# Tuning a minibinder against a peptidoglycan binding-like domain

The target is a protein from Pseudomonadota that contains a peptidoglycan binding-like domain. Its site is a helical surface flanked by loops, mixing small nonpolar side chains with charged ones.

Target sequence: MALKARLFAGDQKLEAALVSDPAHIVRGAAGEHVRKIQIALVRLDGAAIKDDGIFGPRTEAAVLAFKRKRDIVNRSYQSQADGIVGKMTMAALDQEMTVLESDTRITVEGSLCRFATTPIPNFRS

Starting minibinder: SIPAWLDAIMDSFDKKMDELEKAKASLTKKMVRKVFKEMKKEFRKNKPKMSKNAKEELKGYFYILADYANYVDKKLSLEVLKKVADSV

The two are predicted to dock like this:
């Protein structure tokens, strides 16, 4: 399964995070893939973070907030939600960004029509 | 943009999380409890200014703290989680 949101599509590290537990993205990560996660958190949740490409505690807290709002929990013996961008979180980010990118396209020119799904997987935002 | 008061709290909390991370194997229950007390104080002081989004993001730091607490004392971790649930 490949990432569909225009923001994420084609990013090798994000694609890996979607399908592989060892590829999850955690505090200490840096790079363009982290910047894209930060952009999504700002756009989807209004997170009070910068898109500086540095996964620090502030980004970790924003990921936690994102996951808690959506009930994305790690059911390990000791954790509720954690600040890790794993398979479920990456899928949720991609799904919601895909909707957001579609709504932006459909609502161009100020229309408030009910947002229709589109068959195009890689929207431009 | 991020309001200056929120940015300042988040910077303060960032530093505290970094301090705990640097402790590694030297992390103690006393260190975690001290940070917890300080964060609660700062949260309460600024609570009247907080939007729903600001509260949720600042609560994220308490979840991070609970993870550190869990390495040193599971009861302390549960105490942190309970306080977050009770709207810190």
């Amino acid at each position: 399964m490949a990432l569909k949101a225009r923001l994420f599509a084609g990013d090798q590290k994000l694609e890996a995070a979607l399908v592989s537990d060892p590829a999850h993205i955690v505090r200490g990560a840096a790079g363009e893939h982290v910047r894209k996660i930060q952009i999504a958190l700002v756009r989807l949740d209004g997170a009070a973070i910068k898109d500086d490409g540095i996964f620090g505690p502030r980004t970790e807290a924003a990921v936690l907030a994102f996951k808690r709002k959506r009930d994305i929990v790690n059911r390990s013996y000791q954790s509720q939600a954690d600040g890790i961008v794993g398979k479920m979180t990456m899928a949720a980010l991609d799904q919601e960004m895909t909707v957001l990118e579609s709504d932006t396209r459909i609502t161009v020119e100020g229309s408030l029509c009910r947002f229709a799904t589109t068959p195009i997987p890689n929207f431009r935002s | 943009s991020i309001p200056a008061w929120l940015d300042a709290i988040m910077d303060s909390f960032d530093k505290k999380m970094d301090e705990l991370e640097k402790a590694k194997a030297s992390l103690t229950k006393k260190m975690v409890r001290k940070v917890f007390k300080e964060m609660k104080k700062e949260f309460r002081k600024n609570k009247p200014k907080m939007s729903k989004n600001a509260k949720e993001e600042l609560k994220g730091y308490f979840y991070i703290l609970a993870d550190y607490a869990n390495y040193v004392d599971k009861k302390l971790s549960l105490e942190v989680l309970k306080k977050v649930a009770d709207s810190v």

The binder's first and third helices face target residues P57 to R68 and nearby R27 and D45 to K50. Each candidate is compared with the parent, the best design so far. All structures and outcomes here are model predictions, untested by experiment.

## Y63->W

Should we prioritize Y63->W?

Prediction: No, binding falls sharply. Binder Y63 lies against target L64 and R68 and hydrogen-bonds to the arginine. Tryptophan is bulkier and lacks the hydroxyl, which may explain why the model finds no reliable placement.

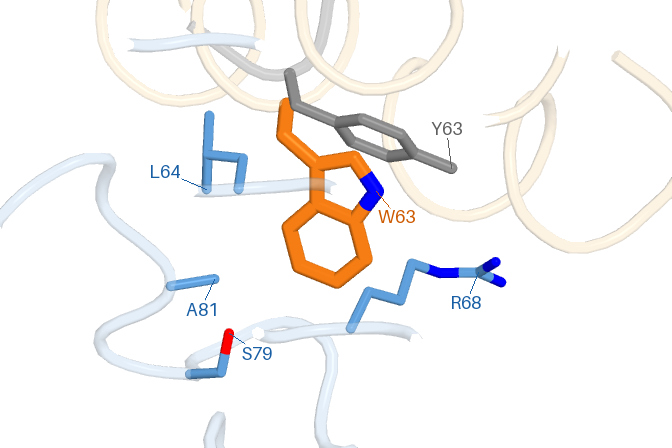
Y63->W near target L64 and R68, with the old side chain gray, the new one orange and target residues blue. Throughout, dashed lines are the polar contacts of just the one model drawn; the text goes by what most predictions agree on, which may be fewer bonds.

## I64->E

Would I64->E be preferred over the parent?

Prediction: No, the parent binds far better. Binder I64 rests against target E60, A61 and L64. Glutamate probably puts a charge on a largely nonpolar patch beside another acid, and no convincing complex emerges.

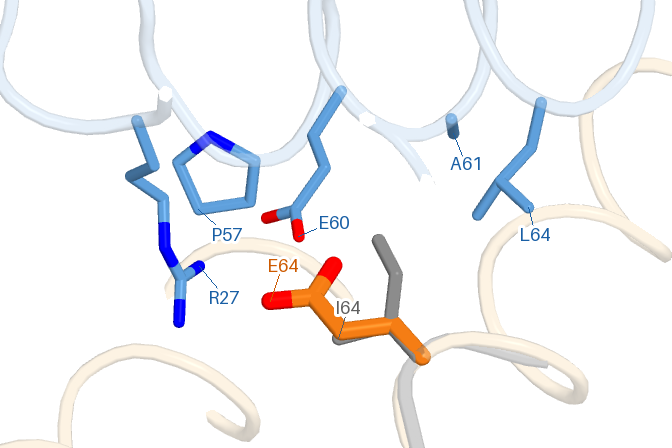
I64->E overlaid on the parent's pose, near target E60, A61 and L64.

## M10->F/D18->N

Does M10->F/D18->N improve, impair or maintain binding?

Prediction: It likely improves it greatly, making this the new parent. Binder F10 meets target A48 and R58 as methionine did, perhaps with a flatter surface. Binder N18 only grazes target P57, where aspartate brushed both P57 and R27.

Elsewhere, binder N53 gains a hydrogen bond to the target's G46 backbone, while binder D14 loses its salt bridge to target R58. Neither substitution can take sole credit.

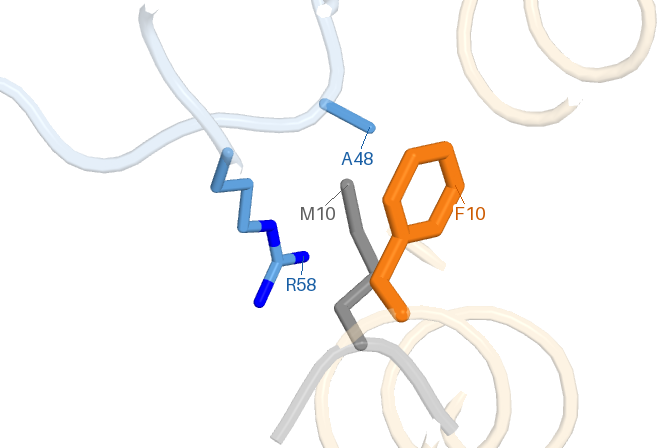
M10->F beside target A48 and R58.

## F10->I/K52->Q/N53->Q

What's the likely effect of F10->I/K52->Q/N53->Q?

Prediction: Likely a large loss in binding, with no dependable pose. The binder gives up the F10 ring and lengthens N53, which hydrogen-bonds to the target backbone at D45 and G46. Either could matter more than binder K52, which has no lasting contact.

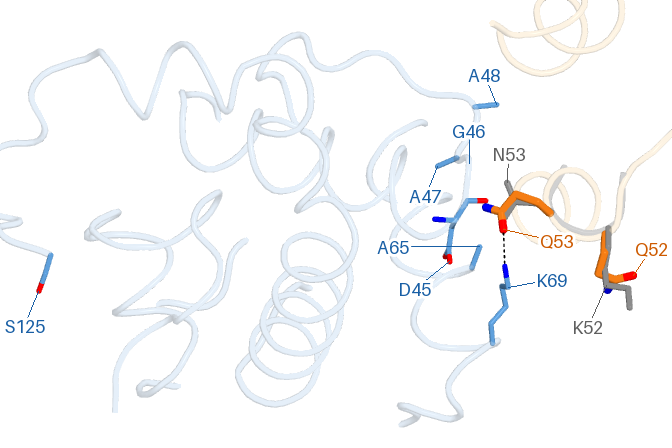
N53->Q and K52->Q near target D45, G46 and K69.

## D14->L/E56->H/E57->V

How does predicted affinity change with D14->L/E56->H/E57->V?

Prediction: It drops steeply, and the model cannot settle on a complex. Binder D14 and E57 hydrogen-bond to the target backbone at R58 and A48, respectively, which nonpolar side chains cannot do. Binder E56 only skims target A65. The individual effects remain unresolved.

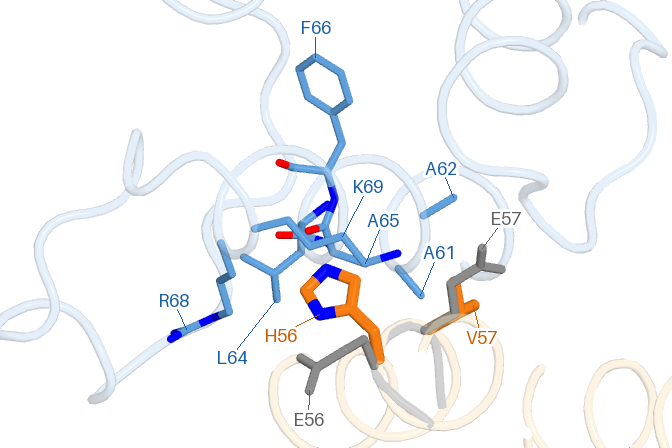
E57->V and E56->H overlaid on the parent's pose, near target A62, A65 and K69.

## G60->A

What happens to affinity when G60->A is introduced?

Prediction: Affinity rises, and this candidate becomes the parent. Binder G60 scarcely reaches target A61 and L64, whereas alanine sits against both. Its methyl group plausibly fills a small gap, and alanine also favors a helix more than glycine does.

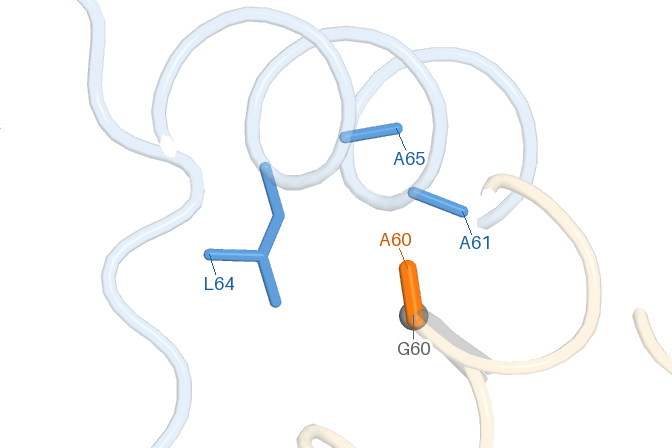
G60->A facing target A61, L64 and A65.

## D14->Y/N53->W/I64->R

Is D14->Y/N53->W/I64->R worth prioritizing?

Prediction: No, binding weakens greatly, and placement is uncertain. Large rings replace binder D14 and N53, both hydrogen-bonded to the target backbone. Arginine replaces binder I64 against target E60, A61 and A81. Crowding or lost hydrogen bonds could be responsible.

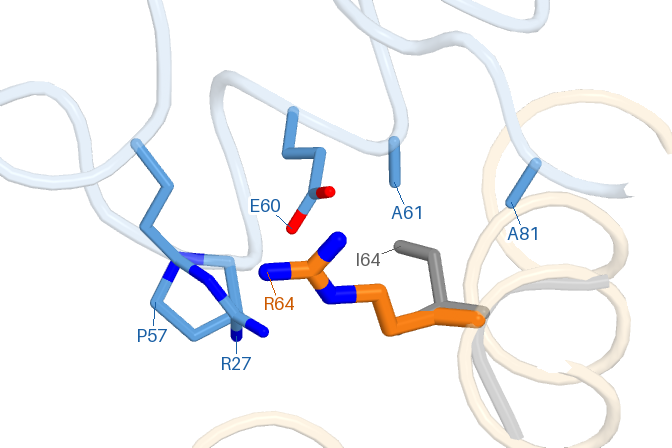
I64->R overlaid on the parent's pose, near target E60, A61 and A81.

## E57->Y/A60->S

Would E57->Y/A60->S engage the target better than the parent?

Prediction: No, the parent is strongly preferred. Binder Y57 still touches target A47 and A62 but loses glutamate's hydrogen bond to the A48 backbone. Binder S60 keeps alanine's contacts and adds a hydrogen bond to the target's A61 backbone. These modest shifts don't readily explain so large a loss.

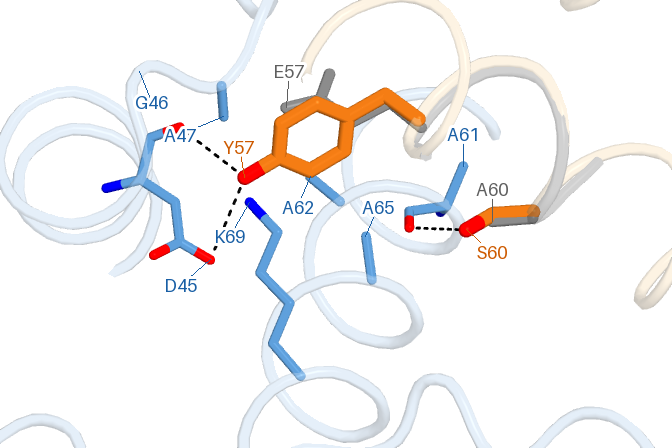
E57->Y and A60->S near target A47, A61 and A62.

## D7->Q/I64->V

Is D7->Q/I64->V likely to help, hurt or maintain binding?

Prediction: It likely hurts badly, leaving no trustworthy pose. Glutamine lacks the charge behind binder D7's salt bridge to target R58. Valine offers less surface than binder I64 to target E60, A61 and A81. Both look conservative, yet either could loosen the fit.

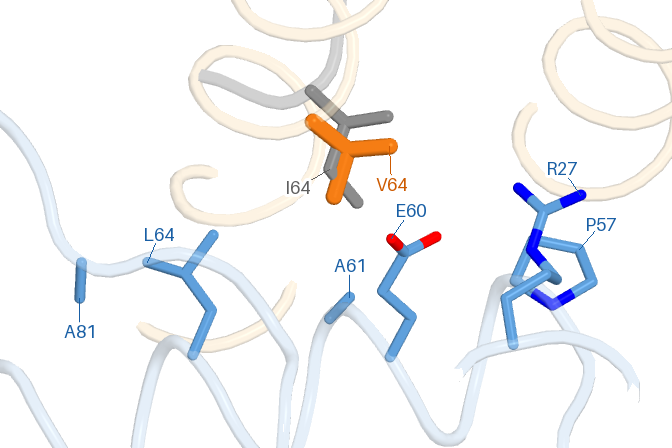
I64->V near target E60, A61 and A81.

## D7->H/D11->W/E56->K

What effect should we expect from D7->H/D11->W/E56->K?

Prediction: Likely a major loss in binding, without a well-defined complex. Binder D7 and D11 both form salt bridges to target R58, and E56 lies against target K69. Removing these acids and adding a lysine probably spoils the charge match.

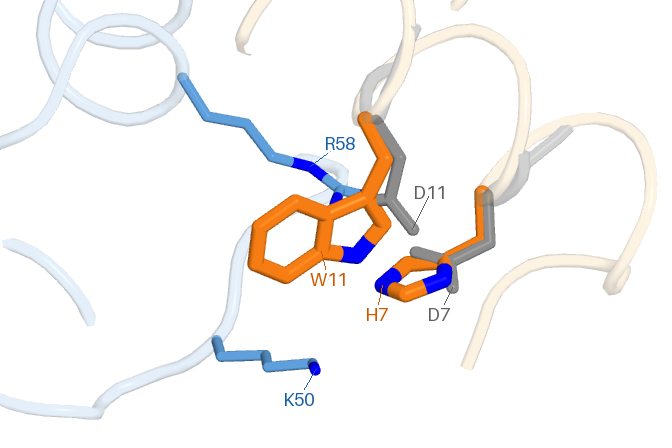
D11->W and D7->H overlaid on the parent's pose, near target K50 and R58.

## K22->A

What does K22->A do to predicted affinity?

Prediction: It holds about steady, so the parent stays. Neither lysine nor alanine at this first-helix position keeps in contact with the target, which fits the neutral result.

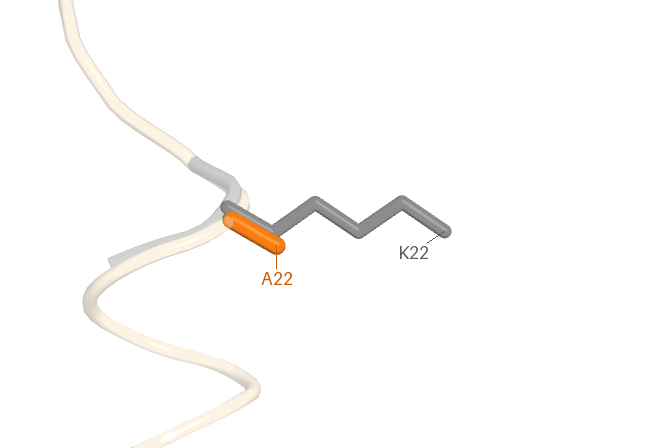
K22->A, with no target residue near enough to draw.

## E21->L/Y63->L

What happens to affinity with E21->L/Y63->L?

Prediction: Affinity falls sharply. Binder position 21 only brushes target R27 with either side chain. Binder L63 keeps tyrosine's contacts with target L64, R68 and A81 but cannot hydrogen-bond to R68. Binder D14 and N53 also lose hydrogen bonds to the target backbone. Together with the tryptophan result, this suggests tyrosine's hydroxyl matters, although E21->L may contribute.

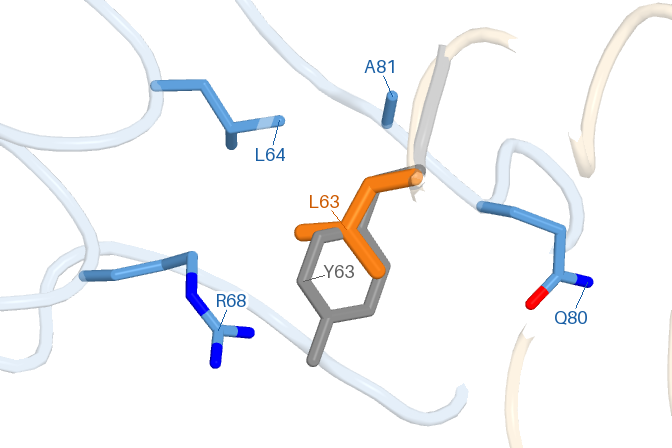
Y63->L near target L64, R68 and A81.

## N53->P

Should N53->P be a priority?

Prediction: No, binding falls a long way. Binder N53 hydrogen-bonds to target K69 and the backbone of D45 and G46, while proline makes no persistent contact. Losing this polar anchor is a plausible cause, and proline may also distort the third helix.

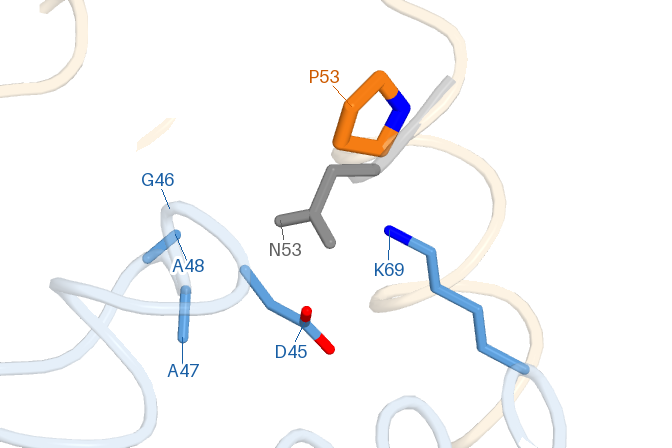
N53->P near target D45, G46 and K69.

## M17->F

Would M17->F be preferred over the parent?

Prediction: No, the two bind about equally, and the parent is kept. Either side chain at binder position 17 leans on target P57, so the ring seems to add little that methionine doesn't already supply.

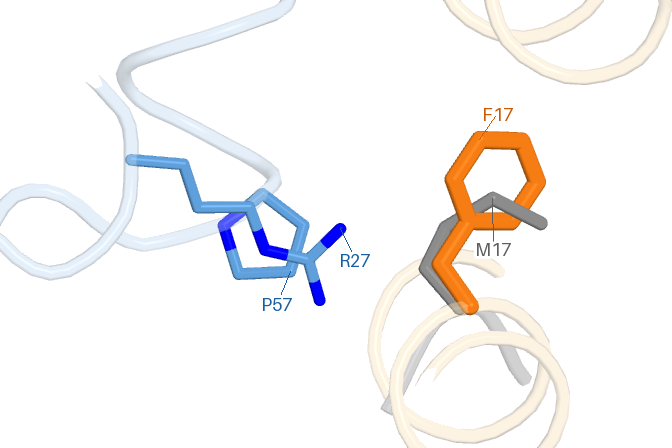
M17->F beside target R27 and P57.

## E57->K/D67->E

Does E57->K/D67->E improve, impair or maintain binding?

Prediction: It likely impairs it severely, and the model finds no secure arrangement. Lysine reverses the charge of binder E57 beside target A47, A48 and A62. Binder D67 hydrogen-bonds to target S79 and the backbone of Q80 and A81, a fit that the longer glutamate may overshoot. Either could be at fault.

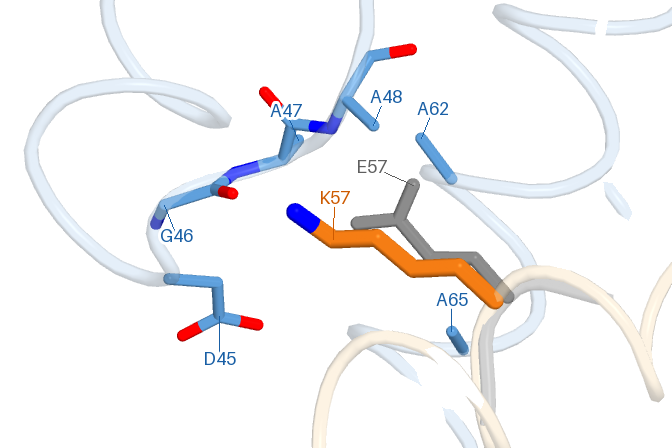
E57->K overlaid on the parent's pose, near target A47, A48 and A62.

## V35->A/E57->L/L58->S

What's the likely effect of V35->A/E57->L/L58->S?

Prediction: Likely a gain in binding, and this becomes the parent. Binder L57 gives up glutamate's hydrogen bond to the target backbone and nestles among target A48, A61 and A62. Binder A60 also reaches target A65.

Leucine may suit these alanines in a way that valine, tyrosine and lysine do not, but none is tested alone. Binder positions 35 and 58 stay clear of the target before and after, though they could act through the fold.

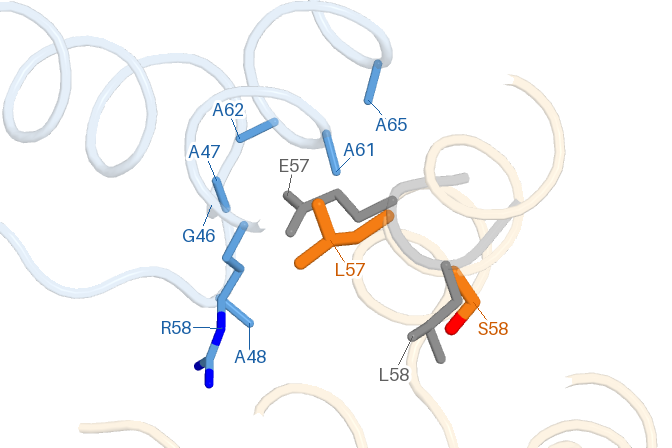
E57->L and L58->S near target A48, A61 and A62.

## The resulting design

The best design carries M10->F/D18->N/V35->A/E57->L/L58->S/G60->A. Its interface is modelled confidently, and it is predicted to bind far better than the start.

Final sequence: SIPAWLDAIFDSFDKKMNELEKAKASLTKKMVRKAFKEMKKEFRKNKPKMSKNAKELSKAYFYILADYANYVDKKLSLEVLKKVADSV

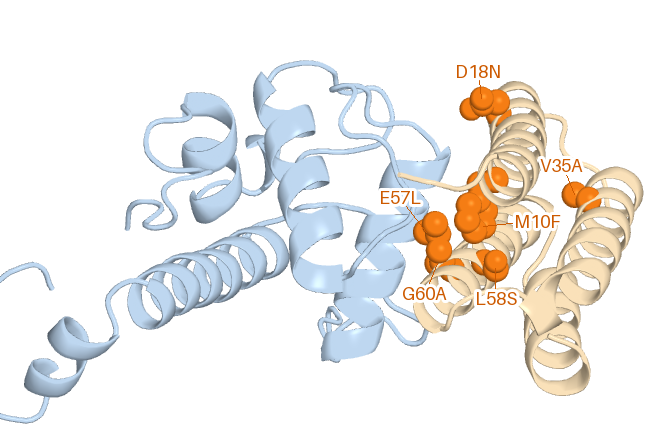
The whole final complex, with the target pale blue, the binder pale orange and side chains that differ from the start as orange spheres.

## What this target wants

The predictions favor a close nonpolar fit over target A48, A61, A62 and L64. On the binder, that means a small alanine at 60 and isoleucine at 64, with phenylalanine at 10 and leucine at 57 supported as parts of combined substitutions. Either methionine or phenylalanine serves at binder position 17, against target P57.

Around that core, the favored design keeps binder D7, D11 and D14 as acidic partners for target R58. Binder N53 hydrogen-bonds to the target's D45 backbone, and binder Y63 to target R68.

The predictions argue most directly against glutamate at binder position 64, tryptophan at 63 and proline at 53. Candidates that replace the aspartates facing target R58 also fare poorly, though each carries other substitutions too.